Mutating a minibinder against a horseshoe crab aggregation factor

The target was hemagglutinin/amebocyte aggregation factor from Limulus polyphemus.

Target sequence: WVNDWDGALNFQCQLKDSIKTISSIHSNHHEDRRWNFGCERTLRDPSCYFTNYVNDWDKLLHFTCKSGEAIAGFNSYHDNRREDRRWKIYCCKDKNKCTDYRTCAWTGYVNSWDGDLHYTVPKDYVLTGVISEHDNHREDRRWKFQHCRLKNC

Starting minibinder sequence: NPENEYLATLIEVAFRHGIITPEVRENLETSLEAIKRLDSPEEAAESRARFRDVSAEVLEEAAAEYERELARQ

Modelled complex:
Amino acid sequence: WVNDWDGALNFQCQLKDSIKTISSIHSNHHEDRRWNFGCERTLRDPSCYFTNYVNDWDKLLHFTCKSGEAIAGFNSYHDNRREDRRWKIYCCKDKNKCTDYRTCAWTGYVNSWDGDLHYTVPKDYVLTGVISEHDNHREDRRWKFQHCRLKNC
Amino acid sequence: NPENEYLATLIEVAFRHGIITPEVRENLETSLEAIKRLDSPEEAAESRARFRDVSAEVLEEAAAEYERELARQ
Repeated sequence: WVNDWDGALNFQCQLKDSIKTISSIHSNHHEDRRWNFGCERTLRDPSCYFTNYVNDWDKLLHFTCKSGEAIAGFNSYHDNRREDRRWKIYCCKDKNKCTDYRTCAWTGYVNSWDGDLHYTVPKDYVLTGVISEHDNHREDRRWKFQHCRLKNC
Repeated sequence: NPENEYLATLIEVAFRHGIITPEVRENLETSLEAIKRLDSPEEAAESRARFRDVSAEVLEEAAAEYERELARQ
């Protein structure tokens, strides 16, 4: 796991990699999640950056990287009073690759409330976006992921 | 919000004219539904800008077709 309960999360794939797998477990006691990420070599000559925080406390998170970019990491911190996390996204644009918008798709919710989360980006695709809904009663989030086919351009 | 309604119209025009498949329509509508749920005007504007950026080809084609539809009325 890349974070402790209530702890900060800062994960970046190695240069030229992007996110391949996402795993998470919830603790009702901590009202938080631990995360793990896997990476896959998908890029050749990327330029990458972290966004600013992309969500407010307890609010819907909706974020996609720019056209042709892939998600290659995450940064997050937990606030014990709010029992939630704010997120930054690490986006990478490769000079010679682009995403095919006609192939982009959102998943359904990949986890139930308080449940384990496991998601694998499909072969030849990259992760490009996230949607996350917070429930104040459960103090947890459900997630959807957007993936798009990566192609040479 | 009139910008959200315009984008919804462009997605519908794109689908009617075969510019997008049902799968692409669902992807675009999921993004627009998320934008409609954002409480902050600033966050909604940022999300619309990203939506327009990633969907630019579809939206440009749909806008041209929409203008042709209006001209026929």

All structures and effects on binding described here came from computational prediction, and none was measured in a laboratory.

The first mutant carried p.Asp39Arg, in a binder loop. The contacts of Asp39 were unknown, because the starting design could not be placed reliably on the target. Predicted affinity increased, making this the best design so far. Arg39 formed no consistent contact with the target, so no direct interaction explained the gain.

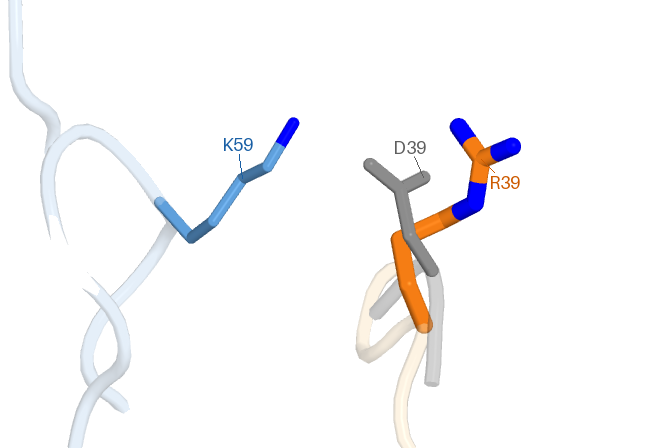
The binder's p.Asp39Arg mutation near target Lys59, with the old side chain in gray, the new one in orange and the target residue in blue. In every panel, a dashed line is a polar contact in that particular model; a bond that most other predictions lack is treated as absent in the text.

Next, p.Arg39Glu put a negative charge in place of that noncontacting arginine. The mutation was predicted to diminish binding, and Arg39 stayed. Glu39 formed a salt bridge with target Lys59, and polar contacts appeared elsewhere, but binder Val24 lost its packing against target Tyr101, as did binder Arg50 against target Thr64 and Lys66. Both acidic residues at position 39 fared worse than arginine, perhaps because the loop's charge influenced how the whole binder sat.

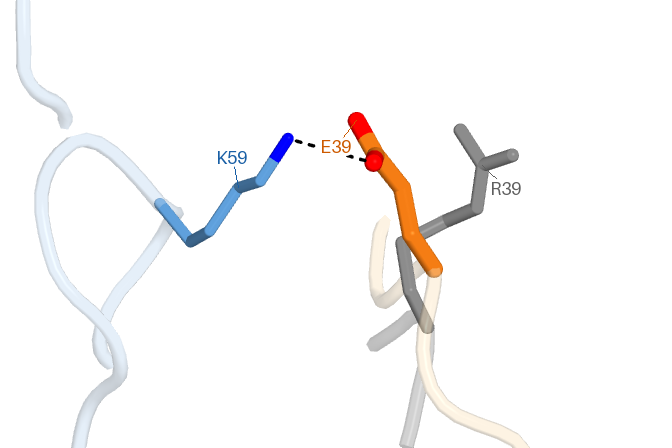
The binder's p.Arg39Glu mutation beside target Lys59.

In helix 3 of the binder, p.Glu43Leu removed a glutamate that lay close to the similarly charged target Asp56. Predicted affinity decreased, and the mutant was set aside. Leu43 rested against target Val54 and Asn55, but packing was lost between binder Asn27 and target Ala105, and between binder Arg50 and target Thr64 and Lys66. These distant losses may have outweighed the relief of a local repulsion.

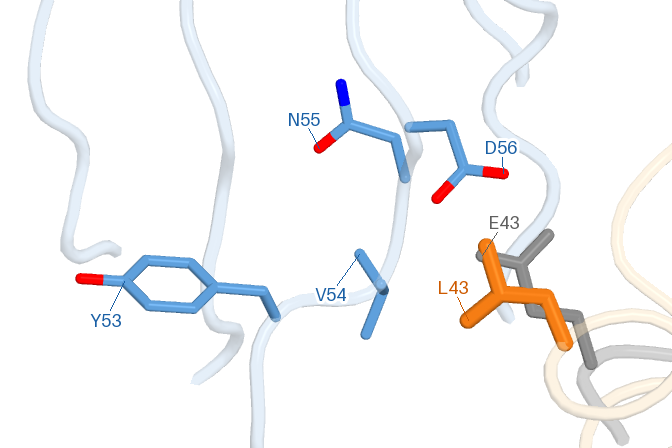
The binder's p.Glu43Leu mutation with target Tyr53, Val54, Asn55 and Asp56.

The mutation p.Arg37Tyr altered a helix 2 residue that lay against target Leu60 and formed a salt bridge with target Glu133. Predicted affinity decreased sharply, and the mutant had no dependable placement on the target. Arginine offers both a flexible hydrocarbon stem for packing and a positive tip for pairing with an acid, and the neutral, rigid tyrosine probably could not do both jobs.

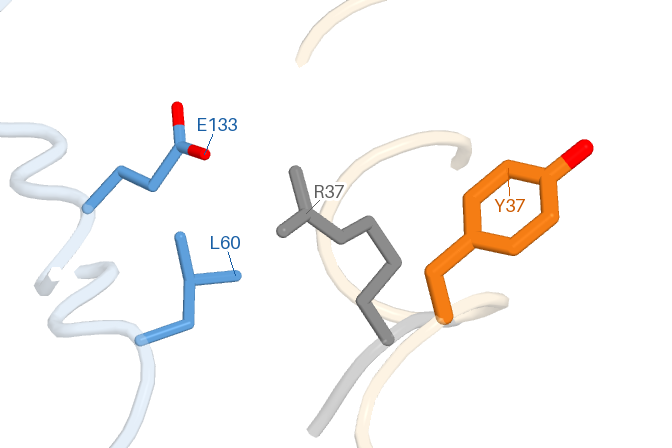
The binder's p.Arg37Tyr mutation with target Leu60 and Glu133.

Also in helix 2, p.Val24Glu replaced a valine nestled against target Tyr101 and Arg102. This change was predicted to diminish binding. The modelled complex was too uncertain to assign new contacts. Although glutamate can pair with arginine, a likely cost was stripping water from a charged group at a site suited to a small nonpolar one.

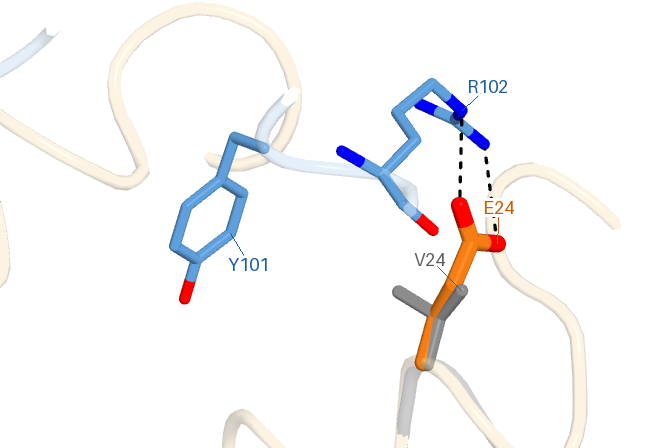
The binder's p.Val24Glu mutation with target Tyr101 and Arg102.

Another mutant combined p.Ile20Met, p.Ser47Tyr and p.Glu57Tyr. The binder's loop residue Ile20 only grazed target Tyr101, while in helix 3, Ser47 hydrogen-bonded to target His62 and Glu57 formed a salt bridge with target Lys151. A large decrease in predicted affinity followed, with no trustworthy binding arrangement. Bulky rings may have disrupted both polar contacts, but the effect could not be traced to any single mutation.

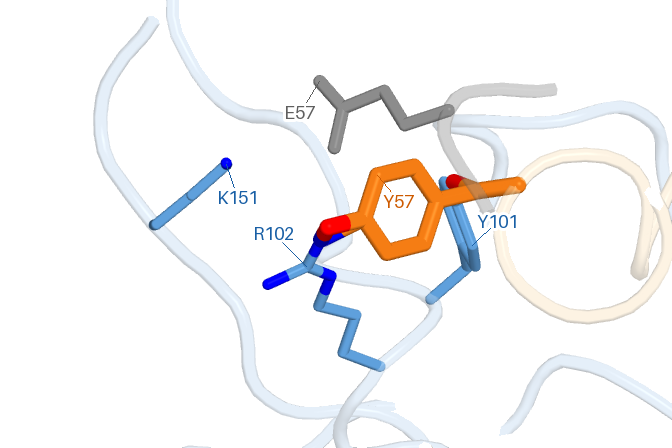
The binder's p.Glu57Tyr mutation with target Tyr101, Arg102 and Lys151.

The mutations p.Val24Tyr, p.Asn27Ile and p.Val54Lys were also made together. Binder Val24 touched target Tyr101 and Arg102. Its helix 2 neighbor Asn27 lay against target Cys104 and Ala105 and hydrogen-bonded to target Trp106 and Gln146, and binder Val54, in helix 3, contacted target Lys66 and Thr99. The combination was predicted to diminish binding greatly, and no reliable complex emerged. Crowding at position 24, lost hydrogen bonds at 27 and a partly buried charge at 54 were all plausible causes that this mutant could not separate.

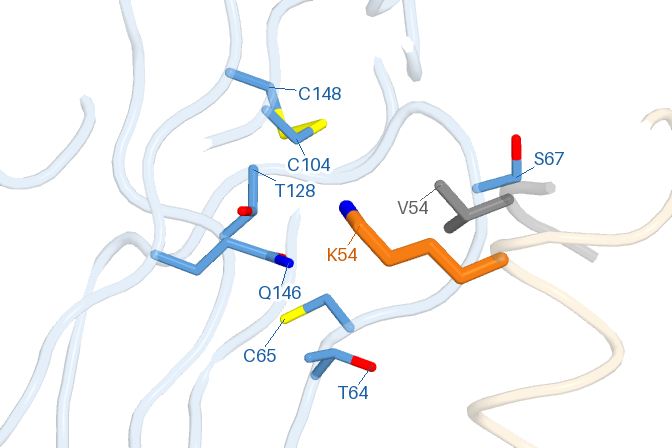
The binder's p.Val54Lys mutation among target residues including Thr64, Cys65, Ser67 and Cys104.

The next mutant added p.Ser31Asp, p.Glu43Leu and p.Ala56Gly to the best design so far, which still carried only p.Asp39Arg. Binder Ser31, in helix 2, hydrogen-bonded to target Trp106. In helix 3, Glu43 sat near target Asp56, and Ala56 had no persistent partner. Predicted affinity increased greatly, and all three mutations were carried forward.

Binder Asp31 hydrogen-bonded to both His62 and Trp106 of the target and also leaned on the tryptophan. Binder Leu43 again met target Val54 and Asn55, while Gly56 made no lasting contact. The gain came despite lost packing between binder Val24 and target Tyr101, and between binder Arg50 and target Thr64 and Lys66. A carboxylate can accept hydrogen bonds from two ring NH groups, which made Asp31 an appealing explanation, especially as p.Glu43Leu alone had been unfavorable. Its contribution was never isolated, however, and the credit belonged to the combination.

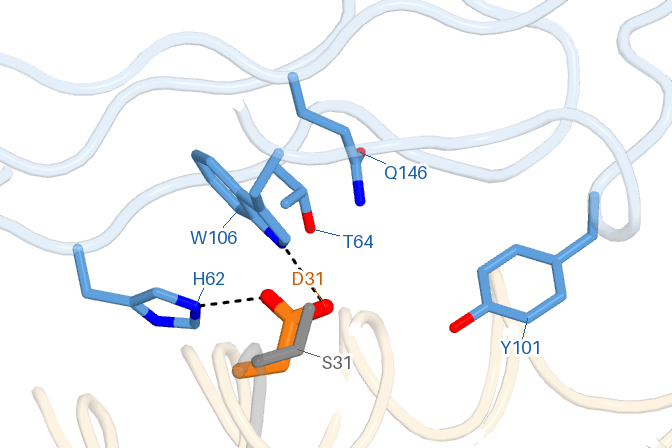
The binder's p.Ser31Asp mutation with target His62, Thr64, Tyr101, Trp106 and Gln146.

In helix 3, p.Asp53Leu replaced an aspartate that touched target Ser67 and hydrogen-bonded to its backbone. Predicted affinity decreased steeply, and the binder's position became uncertain. Leucine resembles aspartate in shape, but its side chain cannot form hydrogen bonds, which suggested that polarity mattered here.

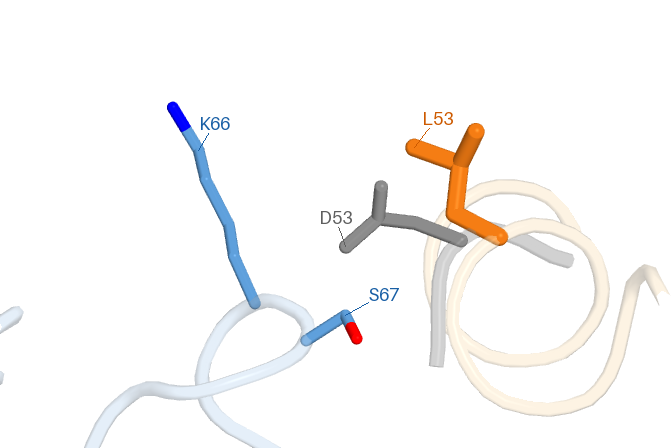
The binder's p.Asp53Leu mutation with target Lys66 and Ser67.

The mutation p.Leu28Met changed a helix 2 leucine that rested on target Tyr101. It was predicted to boost binding and became part of the best design so far. Met28 touched the same tyrosine, so the contacts alone did not explain the gain. The more flexible, sulfur-containing side chain may simply have fitted the aromatic ring better.

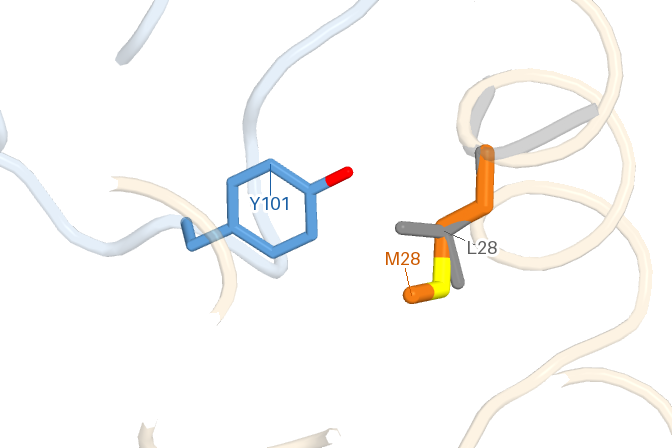
The binder's p.Leu28Met mutation beside target Tyr101.

With p.Glu60Asp, a helix 3 side chain that had no regular contact with the target was shortened by one carbon. The result was a large decrease in predicted affinity, and the complex could no longer be modelled with confidence. No contact of Glu60 accounted for this. Aspartate favors helices less than glutamate does, so an effect on the binder's own structure was possible, though unproven.

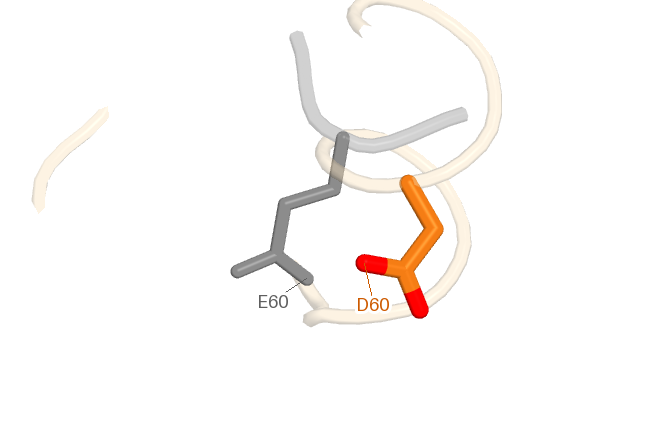
The binder's p.Glu60Asp mutation, with the earlier binder superimposed on the new model and no target residue near enough to draw.

The mutation p.Val54Ile added one carbon to binder Val54, which at this stage contacted target Lys66 and Tyr101. Predicted affinity increased, and the mutation was kept. Ile54 retained both partners and also reached target Cys65 and Thr99. Along the same helix, Arg50 regained packing against target Thr64, Asp53 met target Lys66, and Glu57 recovered its salt bridge with target Lys151. The larger nonpolar side chain probably filled the site more fully and helped seat the helix. Lysine had not shown such a benefit here, although it was tested only alongside other mutations.

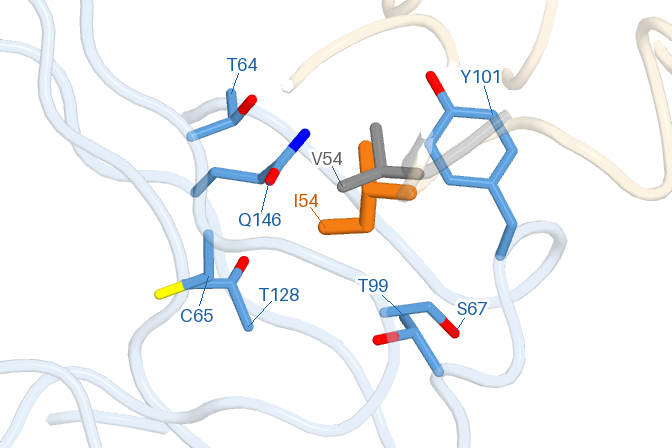
The binder's p.Val54Ile mutation among target residues including Thr64, Cys65, Thr99 and Tyr101.

In the binder loop before helix 3, p.Ser40Asn replaced a serine that just brushed target Asp56. Predicted affinity was essentially unchanged, so Ser40 remained. Asn40 hydrogen-bonded to that aspartate, but binder Asp31 lost packing against target His62, and binder Arg50 lost a hydrogen bond to the backbone of target Thr64. The gain and losses may have cancelled.

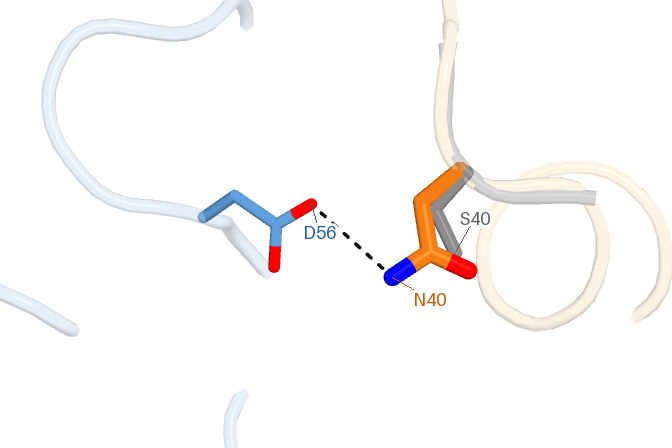
The binder's p.Ser40Asn mutation beside target Asp56.

The mutation p.Leu43Ile moved the branch point of the binder side chain lying against target Val54 and Asn55. It made little difference to predicted binding, and Leu43 was retained. Ile43 touched target Asn55 and Asp56 instead, binder Leu38 gained contact with target His62, and binder Glu57 came near the similarly charged target Asp100. The site appeared to accept either isomer.

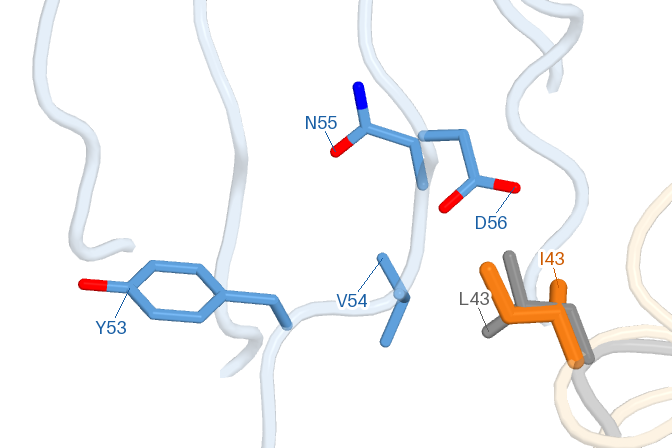
The binder's p.Leu43Ile mutation with target Tyr53, Val54, Asn55 and Asp56.

The best design overall carried p.Leu28Met, p.Ser31Asp, p.Asp39Arg, p.Glu43Leu, p.Val54Ile and p.Ala56Gly. Its predicted binding was far better than that of the starting design, and its interface was modelled with confidence.

Final minibinder sequence: NPENEYLATLIEVAFRHGIITPEVRENMETDLEAIKRLRSPELAAESRARFRDISGEVLEEAAAEYERELARQ

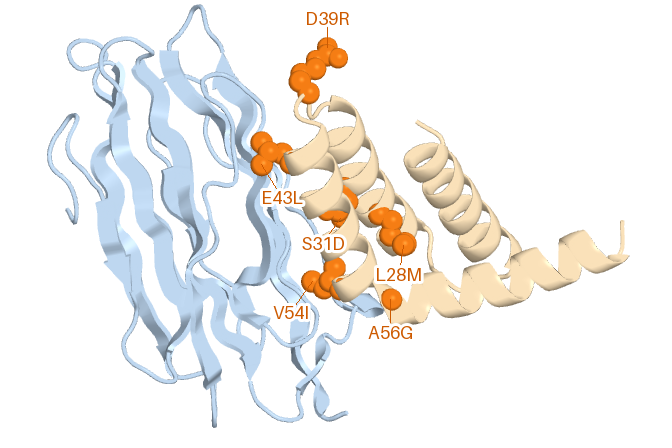
The whole final complex, with the target in pale blue, the binder in pale orange and the side chains that differ from the start as orange spheres.

Taken together, the predictions favored a binder presenting two helices, with nonpolar packing flanked by specific polar contacts. Around target Tyr101 and Arg102, they preferred nonpolar binder residues: valine at 24, methionine at 28 and isoleucine at 54. In helix 2, the favored design used Asn27 to hydrogen-bond to the target backbone at Cys104 and Trp106, Asp31 to link target His62 and Trp106, and Arg37 to engage target Leu60 and Glu133. In helix 3, Ser47, Arg50 and Asp53 hydrogen-bonded to the target backbone at His62, Thr64 and Ser67, respectively, while Glu57 and Glu61 paired with target Lys151 and Arg102.

Binder position 43 tolerated leucine or isoleucine in this setting, and position 40 serine or asparagine. The predictions argued against an acidic residue at binder position 24 or 39, tyrosine at 37, leucine at 53 and aspartate at 60. They also suggested judging each new contact by its effect on the whole interface, since an added salt bridge or hydrogen bond could come at the expense of contacts elsewhere.